The target is 5-formyltetrahydrofolate cyclo-ligase from Pseudomonadota, possibly a single domain of it.

Target sequence: SETRPDLVVCPLLAFDAKGHRLGQGGGYYDRTLHQLRLEGPIIAIGLAFAEQEVEALPADDLDQRLDGILTETGYRAFS

Starting nanobody, numbered sequentially along the chain: QVQLVESGGGLVQAGGSLRLSCAASGFTGIMLFAHWYRQAPGKEREWVAAIIILDGRTHYADSVKGRFTISRDNAKNTVYLQMNSLKPEDTAVYYCNVRELVGITETEDYWGQGTQVTVSS

Folding the sequences together gives this model.
Amino acid sequence: SETRPDLVVCPLLAFDAKGHRLGQGGGYYDRTLHQLRLEGPIIAIGLAFAEQEVEALPADDLDQRLDGILTETGYRAFS
Amino acid sequence: QVQLVESGGGLVQAGGSLRLSCAASGFTGIMLFAHWYRQAPGKEREWVAAIIILDGRTHYADSVKGRFTISRDNAKNTVYLQMNSLKPEDTAVYYCNVRELVGITETEDYWGQGTQVTVSS
């Protein structure tokens, strides 16, 4: 059965069109999202300026993807 | 001051329909996420449906899937719950919950006072 989803707003230094993010370091948001997603559905929304988008970011199996990004130009959902 | 006002409740025969509204006012930030909950007498409050305000994606509890539809009208800052094929077990006070982005990463949850839905057999 579907459980209630929750939502987390994540700060970042950079993001790409696939929803990968470069954080401030330390891995806090990746660890927090991982833990929360073990417990139920979590919607991760990045908060950034549009100029922080880059062509591609490296990602590994432990990185937590964003579901969408909110910038001064609006909101964009990642698929 | 943020206010959420639910309306649209009432008495309806089983098999009928109602549309609930949750009108939001006083927000200075962005509404991110909305939920409907319900609480029947003597029972715990239960989650019914959710909508991501920003993109319109929806989620439903199994007990209402296929019968209820959550939606929003961002121009009016209003969230709706269309309830079809109502059953007596849907009788409850229905509450709206909205999460607002209030700071850079800070959010606040707000609750309405509820609207009564009574489904007669």

All structures here are computed, and every effect on binding is a prediction drawn from them, not a measurement.

Trial 1 makes H59F and I104Y in the starting design, and predicted binding goes up. In CDR2, Phe59 lies against the target's Pro5, as His59 does. In CDR3, Ile104 only grazes the target's Val9 and Leu47, whereas Tyr104 rests on Leu47. The binder's Phe33 loses contact with the target's Ile43. Both new rings plausibly suit these nonpolar surfaces, though their contributions cannot be separated. The variant becomes the incumbent.

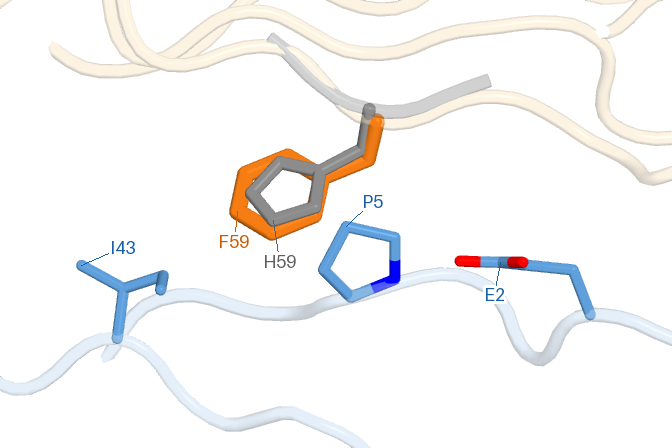
H59F near the target's Glu2, Pro5 and Ile43, with the old side chain in gray, the new one in orange and target residues in blue. Each close-up shows one of several predicted models, with close polar atoms joined by dashes; only those that persist from model to model count as bonds in the text.

Trial 2 tries L32F and A50P, and the expected effect on affinity is strongly detrimental. In the incumbent, Leu32 of CDR1 sits on the target's Leu7, and Ala50 of CDR2 on its Pro5. The variant has no reliable placement on the target. Phenylalanine may crowd the first site, or proline may disturb the backbone at the second. Both mutations are dropped.

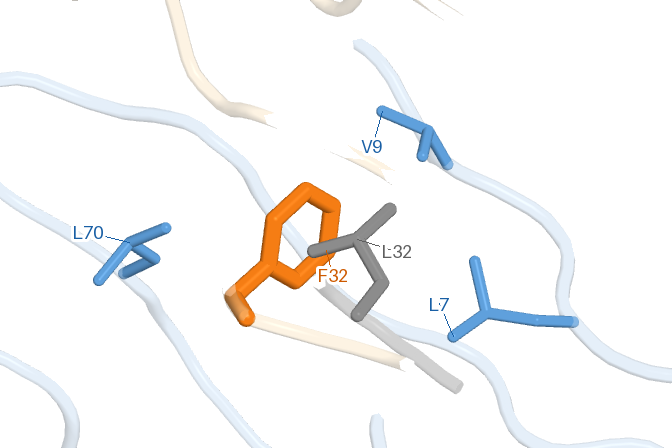
L32F beside the target's Leu7, Val9 and Leu70.

In trial 3, with R99Y and T107Y in CDR3, the modelled interaction is greatly weakened. Arg99 forms a salt bridge with the target's Asp6 and a hydrogen bond to the backbone of its Leu7, while Thr107 just brushes its Val9. Tyrosine removes the charge at 99 and adds bulk at 107, but the complex is too uncertain to show which matters. The incumbent stays.

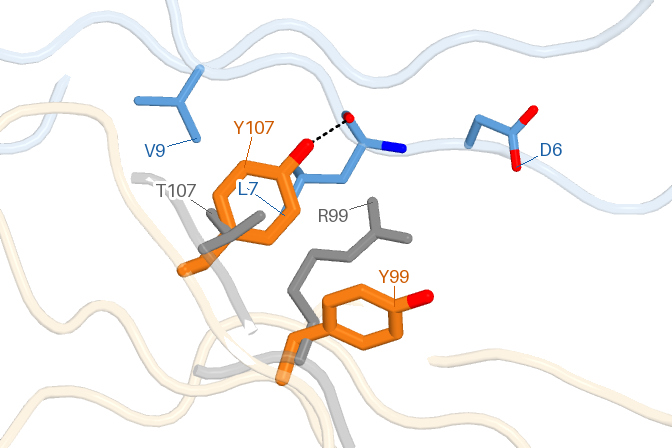
T107Y and R99Y with the target's Asp6, Leu7 and Val9.

Trial 4 pairs L32F with F59H, and the prediction for binding is very unfavorable. Both positions meet the target in the incumbent, at Leu7 and Pro5 respectively, and the variant finds no dependable binding mode. His59 is compatible with the starting complex, and Phe32 also features in trial 2, so suspicion falls more on the ring at 32. Neither is kept.

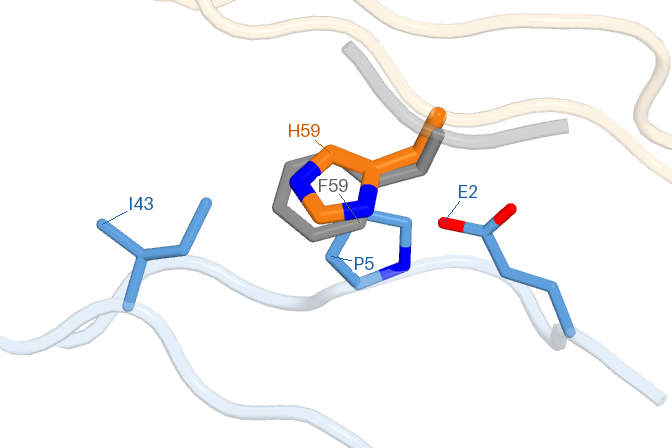
F59H near the target's Glu2, Pro5 and Ile43.

Under trial 5's F33Y and D55L, predicted binding is severely impaired. Phe33 of CDR1 covers the target's Pro5, Asp6 and Leu7, and Asp55 of CDR2 both touches and hydrogen bonds to its Tyr75. The variant cannot be placed with confidence. An added hydroxyl may fit poorly at 33, and a leucine side chain cannot hydrogen bond at 55, but neither explanation is tested alone. The incumbent stands.

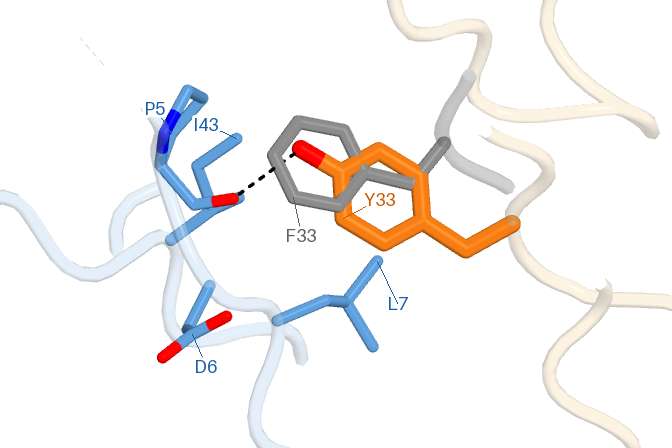
F33Y among the target's Pro5, Asp6, Leu7 and Ile43.

With A50V and D55E in trial 6, computed binding goes down. Valine adds branching where Ala50 meets the target's Pro5, and glutamate keeps the charge of Asp55 but extends its reach at the target's Tyr75. No trustworthy complex emerges, so a size mismatch at either site is only a possibility. Both are set aside.

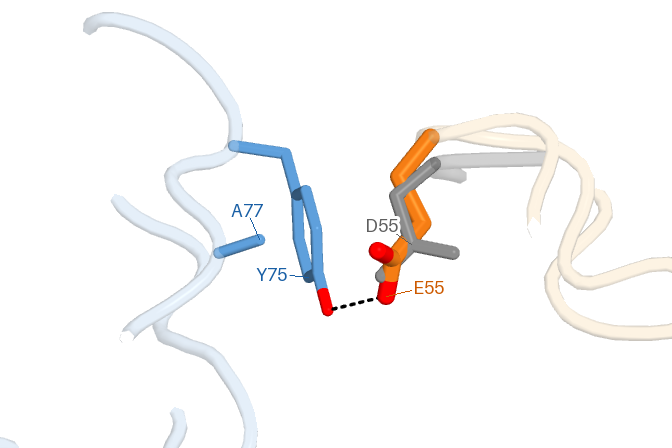
D55E next to the target's Tyr75 and Ala77.

Trial 7 introduces L32G and F59V, with a strongly detrimental effect on predicted affinity. Glycine removes the side chain that covers the target's Leu7, and valine offers its Pro5 less surface than the ring does. Lost nonpolar packing is a reasonable inference, although the variant's position on the target is unresolved. The incumbent is unchanged.

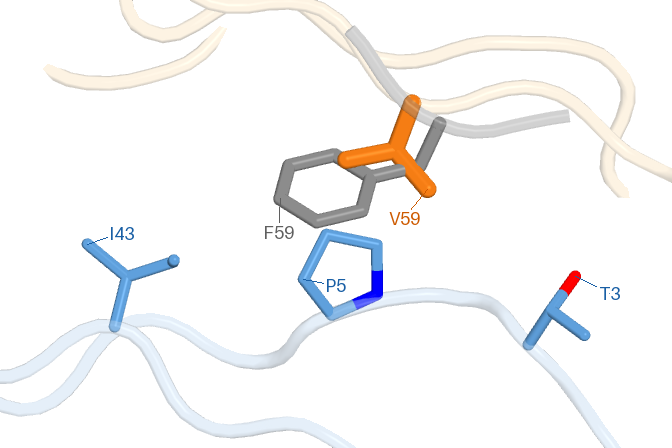
F59V near the target's Thr3, Pro5 and Ile43.

In the A50K and F59Y variant of trial 8, the interaction is expected to be much weaker. Ala50 and Phe59 both lie on the target's Pro5. Lysine brings a long, charged chain to that nonpolar contact and tyrosine brings a hydroxyl. Either could disrupt it, and no credible arrangement is found. Neither is carried forward.

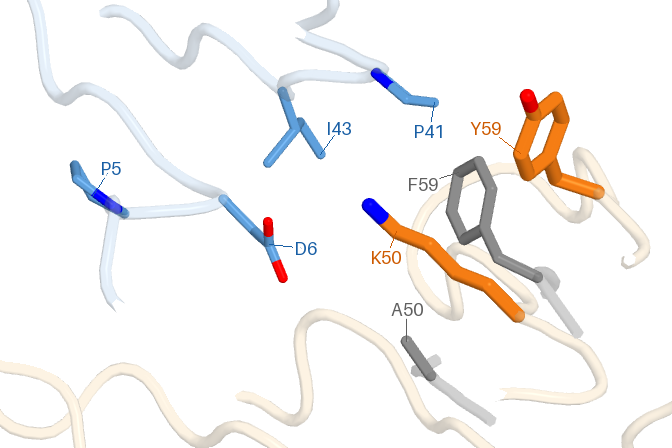
F59Y and A50K with the target's Pro5, Asp6, Pro41 and Ile43.

Trial 9 combines L101F and Y104Q in CDR3, and the computed effect on binding is unfavorable. Phe101 keeps the contact that Leu101 makes with the target's Val9 and also reaches its Leu47. Gln104, however, makes no stable contact, where Tyr104 rests on Leu47. The new ring at 101 apparently does not make up for the one lost at 104. The incumbent stays.

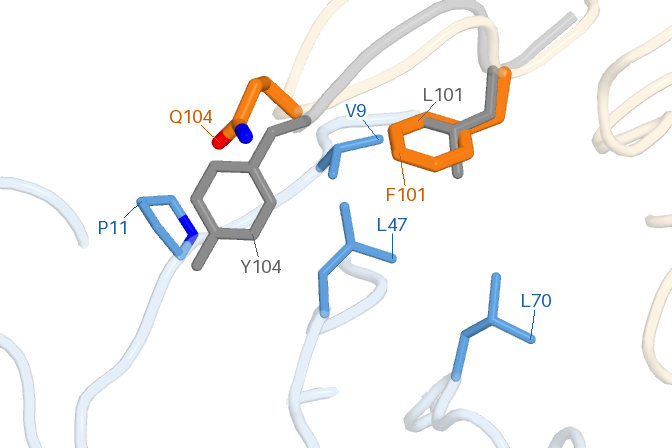
L101F and Y104Q with the target's Val9, Pro11, Leu47 and Leu70.

Under D55N and T105P in trial 10, modelled binding is impaired. Asn55 still touches the target's Tyr75 but lacks the hydrogen bond of Asp55. In CDR3, Thr105 lies against the target's Val9 and Pro11, while Pro105 only skims Val9. The binder's Tyr104 gains a hydrogen bond to the backbone of the target's Leu47, seemingly too little to compensate. Both mutations are discarded.

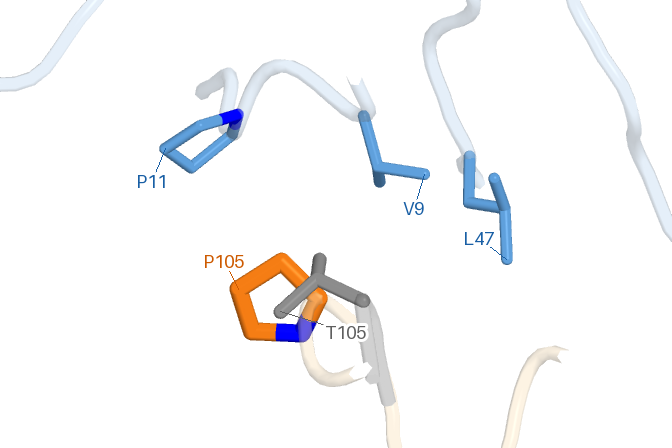
T105P near the target's Val9, Pro11 and Leu47.

Trial 11 makes A50K and F59L, and predicted binding falls sharply. Both residues on the target's Pro5 again change together, and the complex is again uncertain. Leucine keeps 59 nonpolar, so the lysine shared with trial 8 is the likelier cause, though both variants also lose Phe59. The incumbent stands.

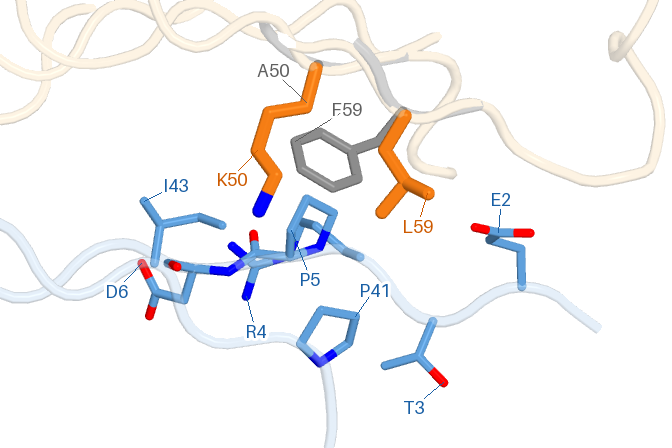
A50K and F59L laid onto the earlier design's pose, with the target's Glu2 through Asp6, Pro41 and Ile43.

For A50K with L101E in trial 12, the expected effect on affinity is heavily detrimental. Charges replace the nonpolar side chains facing the target's Pro5 and Val9, and no convincing complex forms in the model. Burying a charge without a partner is costly, which would fit every Lys50 variant, but Glu101 may contribute here too. Neither is kept.

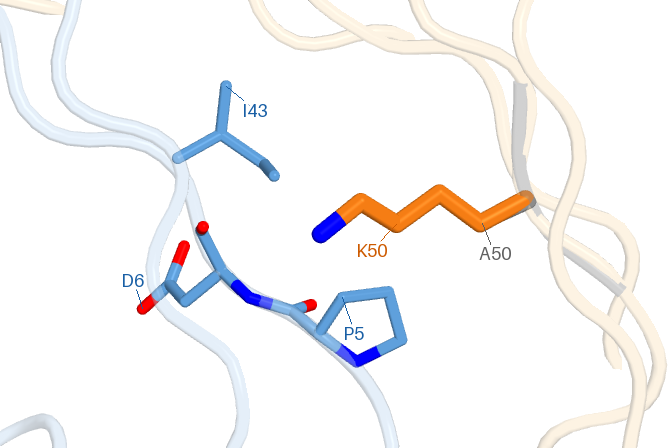
A50K laid onto the earlier design's pose, near the target's Pro5, Asp6 and Ile43.

In trial 13, with R99I and T105P, the computed interaction is weakened. Ile99 leans on the target's Leu7 but gives up arginine's hydrogen bond there and its salt bridge to Asp6. Pro105 again loses the target's Pro11 and hardly reaches Val9. Elsewhere, the binder's Asp55 meets the target's Ala77, and its Arg57 hydrogen bonds to the backbone of the target's Asp67. The recurring loss at 105 suggests proline is at least partly responsible. The incumbent remains.

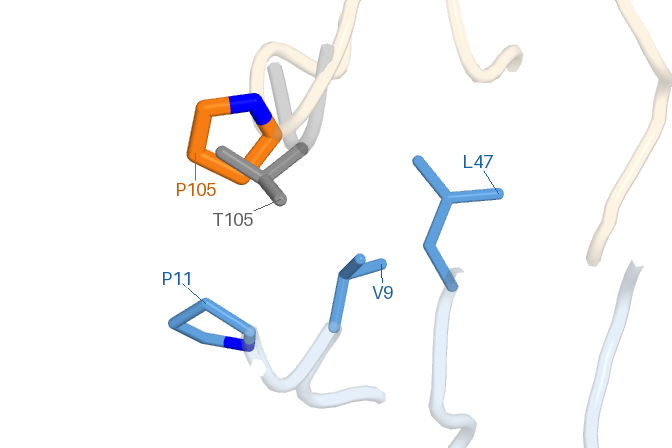
T105P beside the target's Val9, Pro11 and Leu47.

Trial 14 pairs I52F with R99K, and the prediction for binding is favorable. In CDR2, Ile52 touches only the target's Ile43, whereas Phe52 spans Ile43, Ile45 and Tyr75. Lys99 lies against the target's Leu7 without arginine's salt bridge or hydrogen bond, so those are dispensable in this setting. The binder's Phe33 shifts from the target's Asp6 to Ile43, its Arg57 also meets Ile43, and its His35 reaches Pro5, while Asp55 loses its hydrogen bond to Tyr75. Broader nonpolar packing probably outweighs the polar losses, though neither mutation is isolated. This variant is the new incumbent.

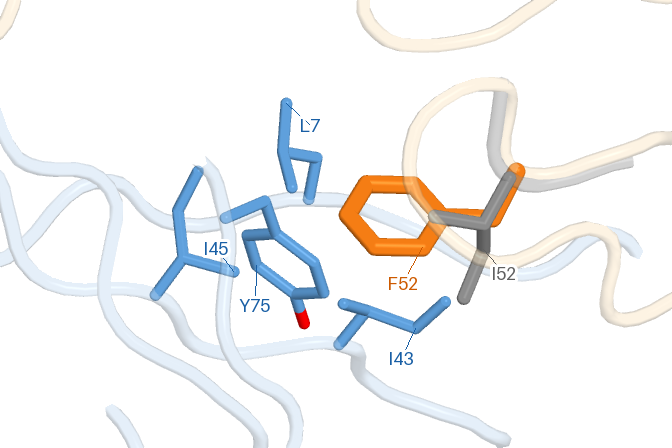
I52F with the target's Leu7, Ile43, Ile45 and Tyr75.

Under trial 15's I30H and R57K, predicted binding is improved. In CDR1, His30 sits on the target's Leu70 just as Ile30 does. In CDR2, Arg57 touches the target's Ile43 and forms a salt bridge with its Asp67, while Lys57 has no lasting contact. The binder's Leu54 gains packing on Leu70, and its Leu101 on Val9. The mutated residues' own contacts do not explain the gain, which may come from this settling elsewhere. Both mutations pass into the incumbent.

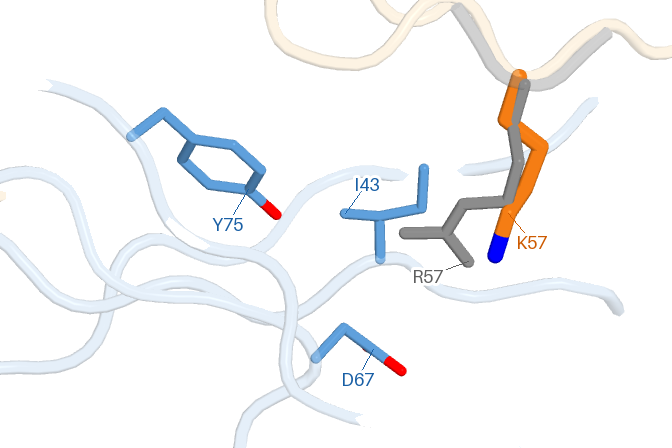
R57K near the target's Ile43, Asp67 and Tyr75.

With H30T and F52G in trial 16, modelled binding drops steeply. Thr30 scarcely reaches the target's Leu70, and Gly52 leaves its Ile43, Ile45 and Tyr75 without the ring. The binder also loses the contacts of His35 with the target's Pro5 and Phe59 with Pro41, along with the hydrogen bond from Tyr104 to the backbone of Leu12. Removing this much side chain seems to loosen the wider interface. The incumbent stays.

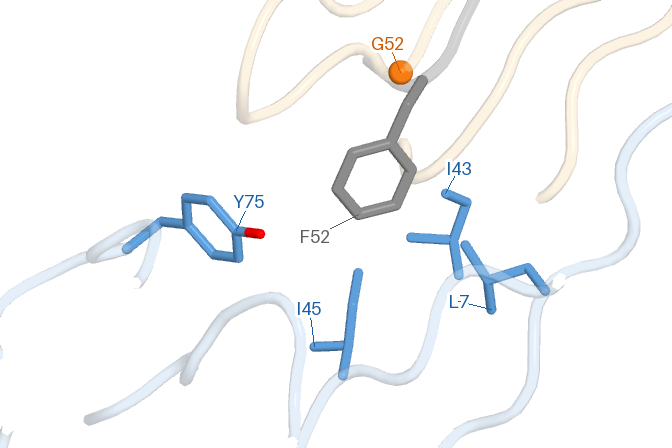
F52G with the target's Leu7, Ile43, Ile45 and Tyr75.

Trial 17 tries L32V and F52L, and the expected effect on affinity is strongly detrimental. Val32 still touches the target's Leu7, but Leu52 holds only Ile43, releasing Ile45 and Tyr75. The binder's Phe33 moves from the target's Ile43 back to Asp6, while His35 loses Pro5 and Leu54 loses Leu70. This undoes much of the packing gained in trials 14 and 15, which points to the missing ring, although Val32 may share the cost. Neither mutation is kept.

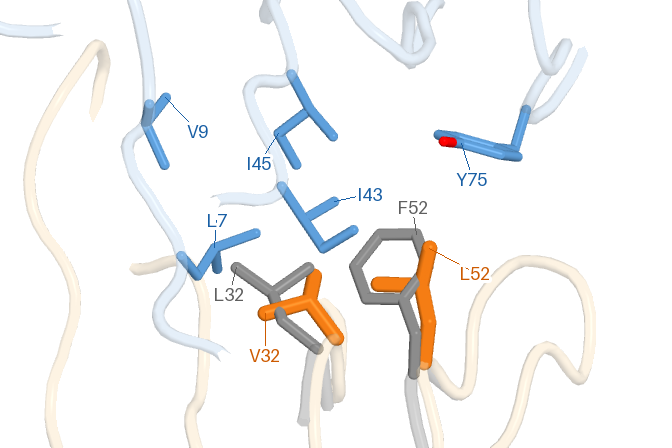
F52L and L32V with the target's Leu7, Val9, Ile43, Ile45 and Tyr75.

The best design overall is the trial 15 variant, carrying I30H, I52F, R57K, H59F, R99K and I104Y. Its interface is modelled with confidence, and it is predicted to bind far better than the starting design.

Final sequence: QVQLVESGGGLVQAGGSLRLSCAASGFTGHMLFAHWYRQAPGKEREWVAAIFILDGKTFYADSVKGRFTISRDNAKNTVYLQMNSLKPEDTAVYYCNVKELVGYTETEDYWGQGTQVTVSS

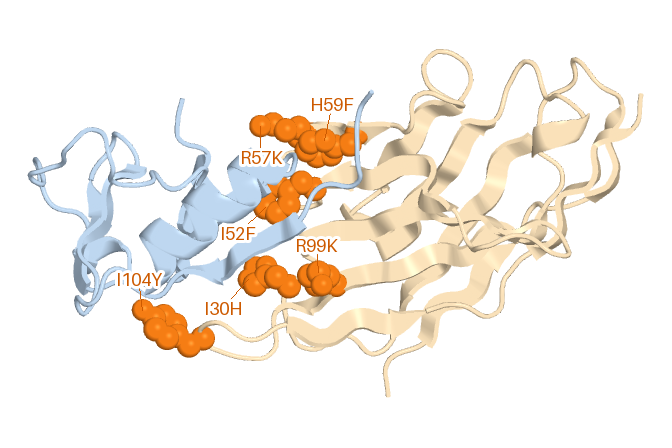
The final complex, with the target in pale blue, the binder in pale orange and the side chains that differ from the start as orange spheres.

The predictions favor a binder that covers this target's nonpolar strands and adjoining loops with closely fitted side chains. Because mutations come in pairs, preferences at single positions are inferences. Aromatic rings are favored at three binder positions: Phe52 across the target's Ile43, Ile45 and Tyr75; Phe59 over Glu2, Pro5, Pro41 and Ile43; and Tyr104 on Pro11 and Leu47, with a hydrogen bond to the backbone of Leu12.

Around these, the models favor keeping the binder's Leu32 and Phe33 on the target's Leu7, a small Ala50 on Pro5, Leu101 and Thr105 on Val9, His30 and Leu54 on Leu70, and Asp55 against Tyr75. The binder's framework holds the target's N-terminal loop, with Trp47 along Thr3 to Pro5, Tyr37 hydrogen bonding to Arg4, and Lys65 forming a salt bridge with Glu2. These framework positions remain untested. Salt bridges from binder positions 57 and 99 appear optional, since lysines that make none are accepted at both.

The predictions argue against smaller side chains at 52, a larger or smaller one at 32, and anything bigger than alanine at 50, especially lysine. They also disfavor proline at 105, glutamine in place of the ring at 104, and a charge at 101 facing the target's Val9.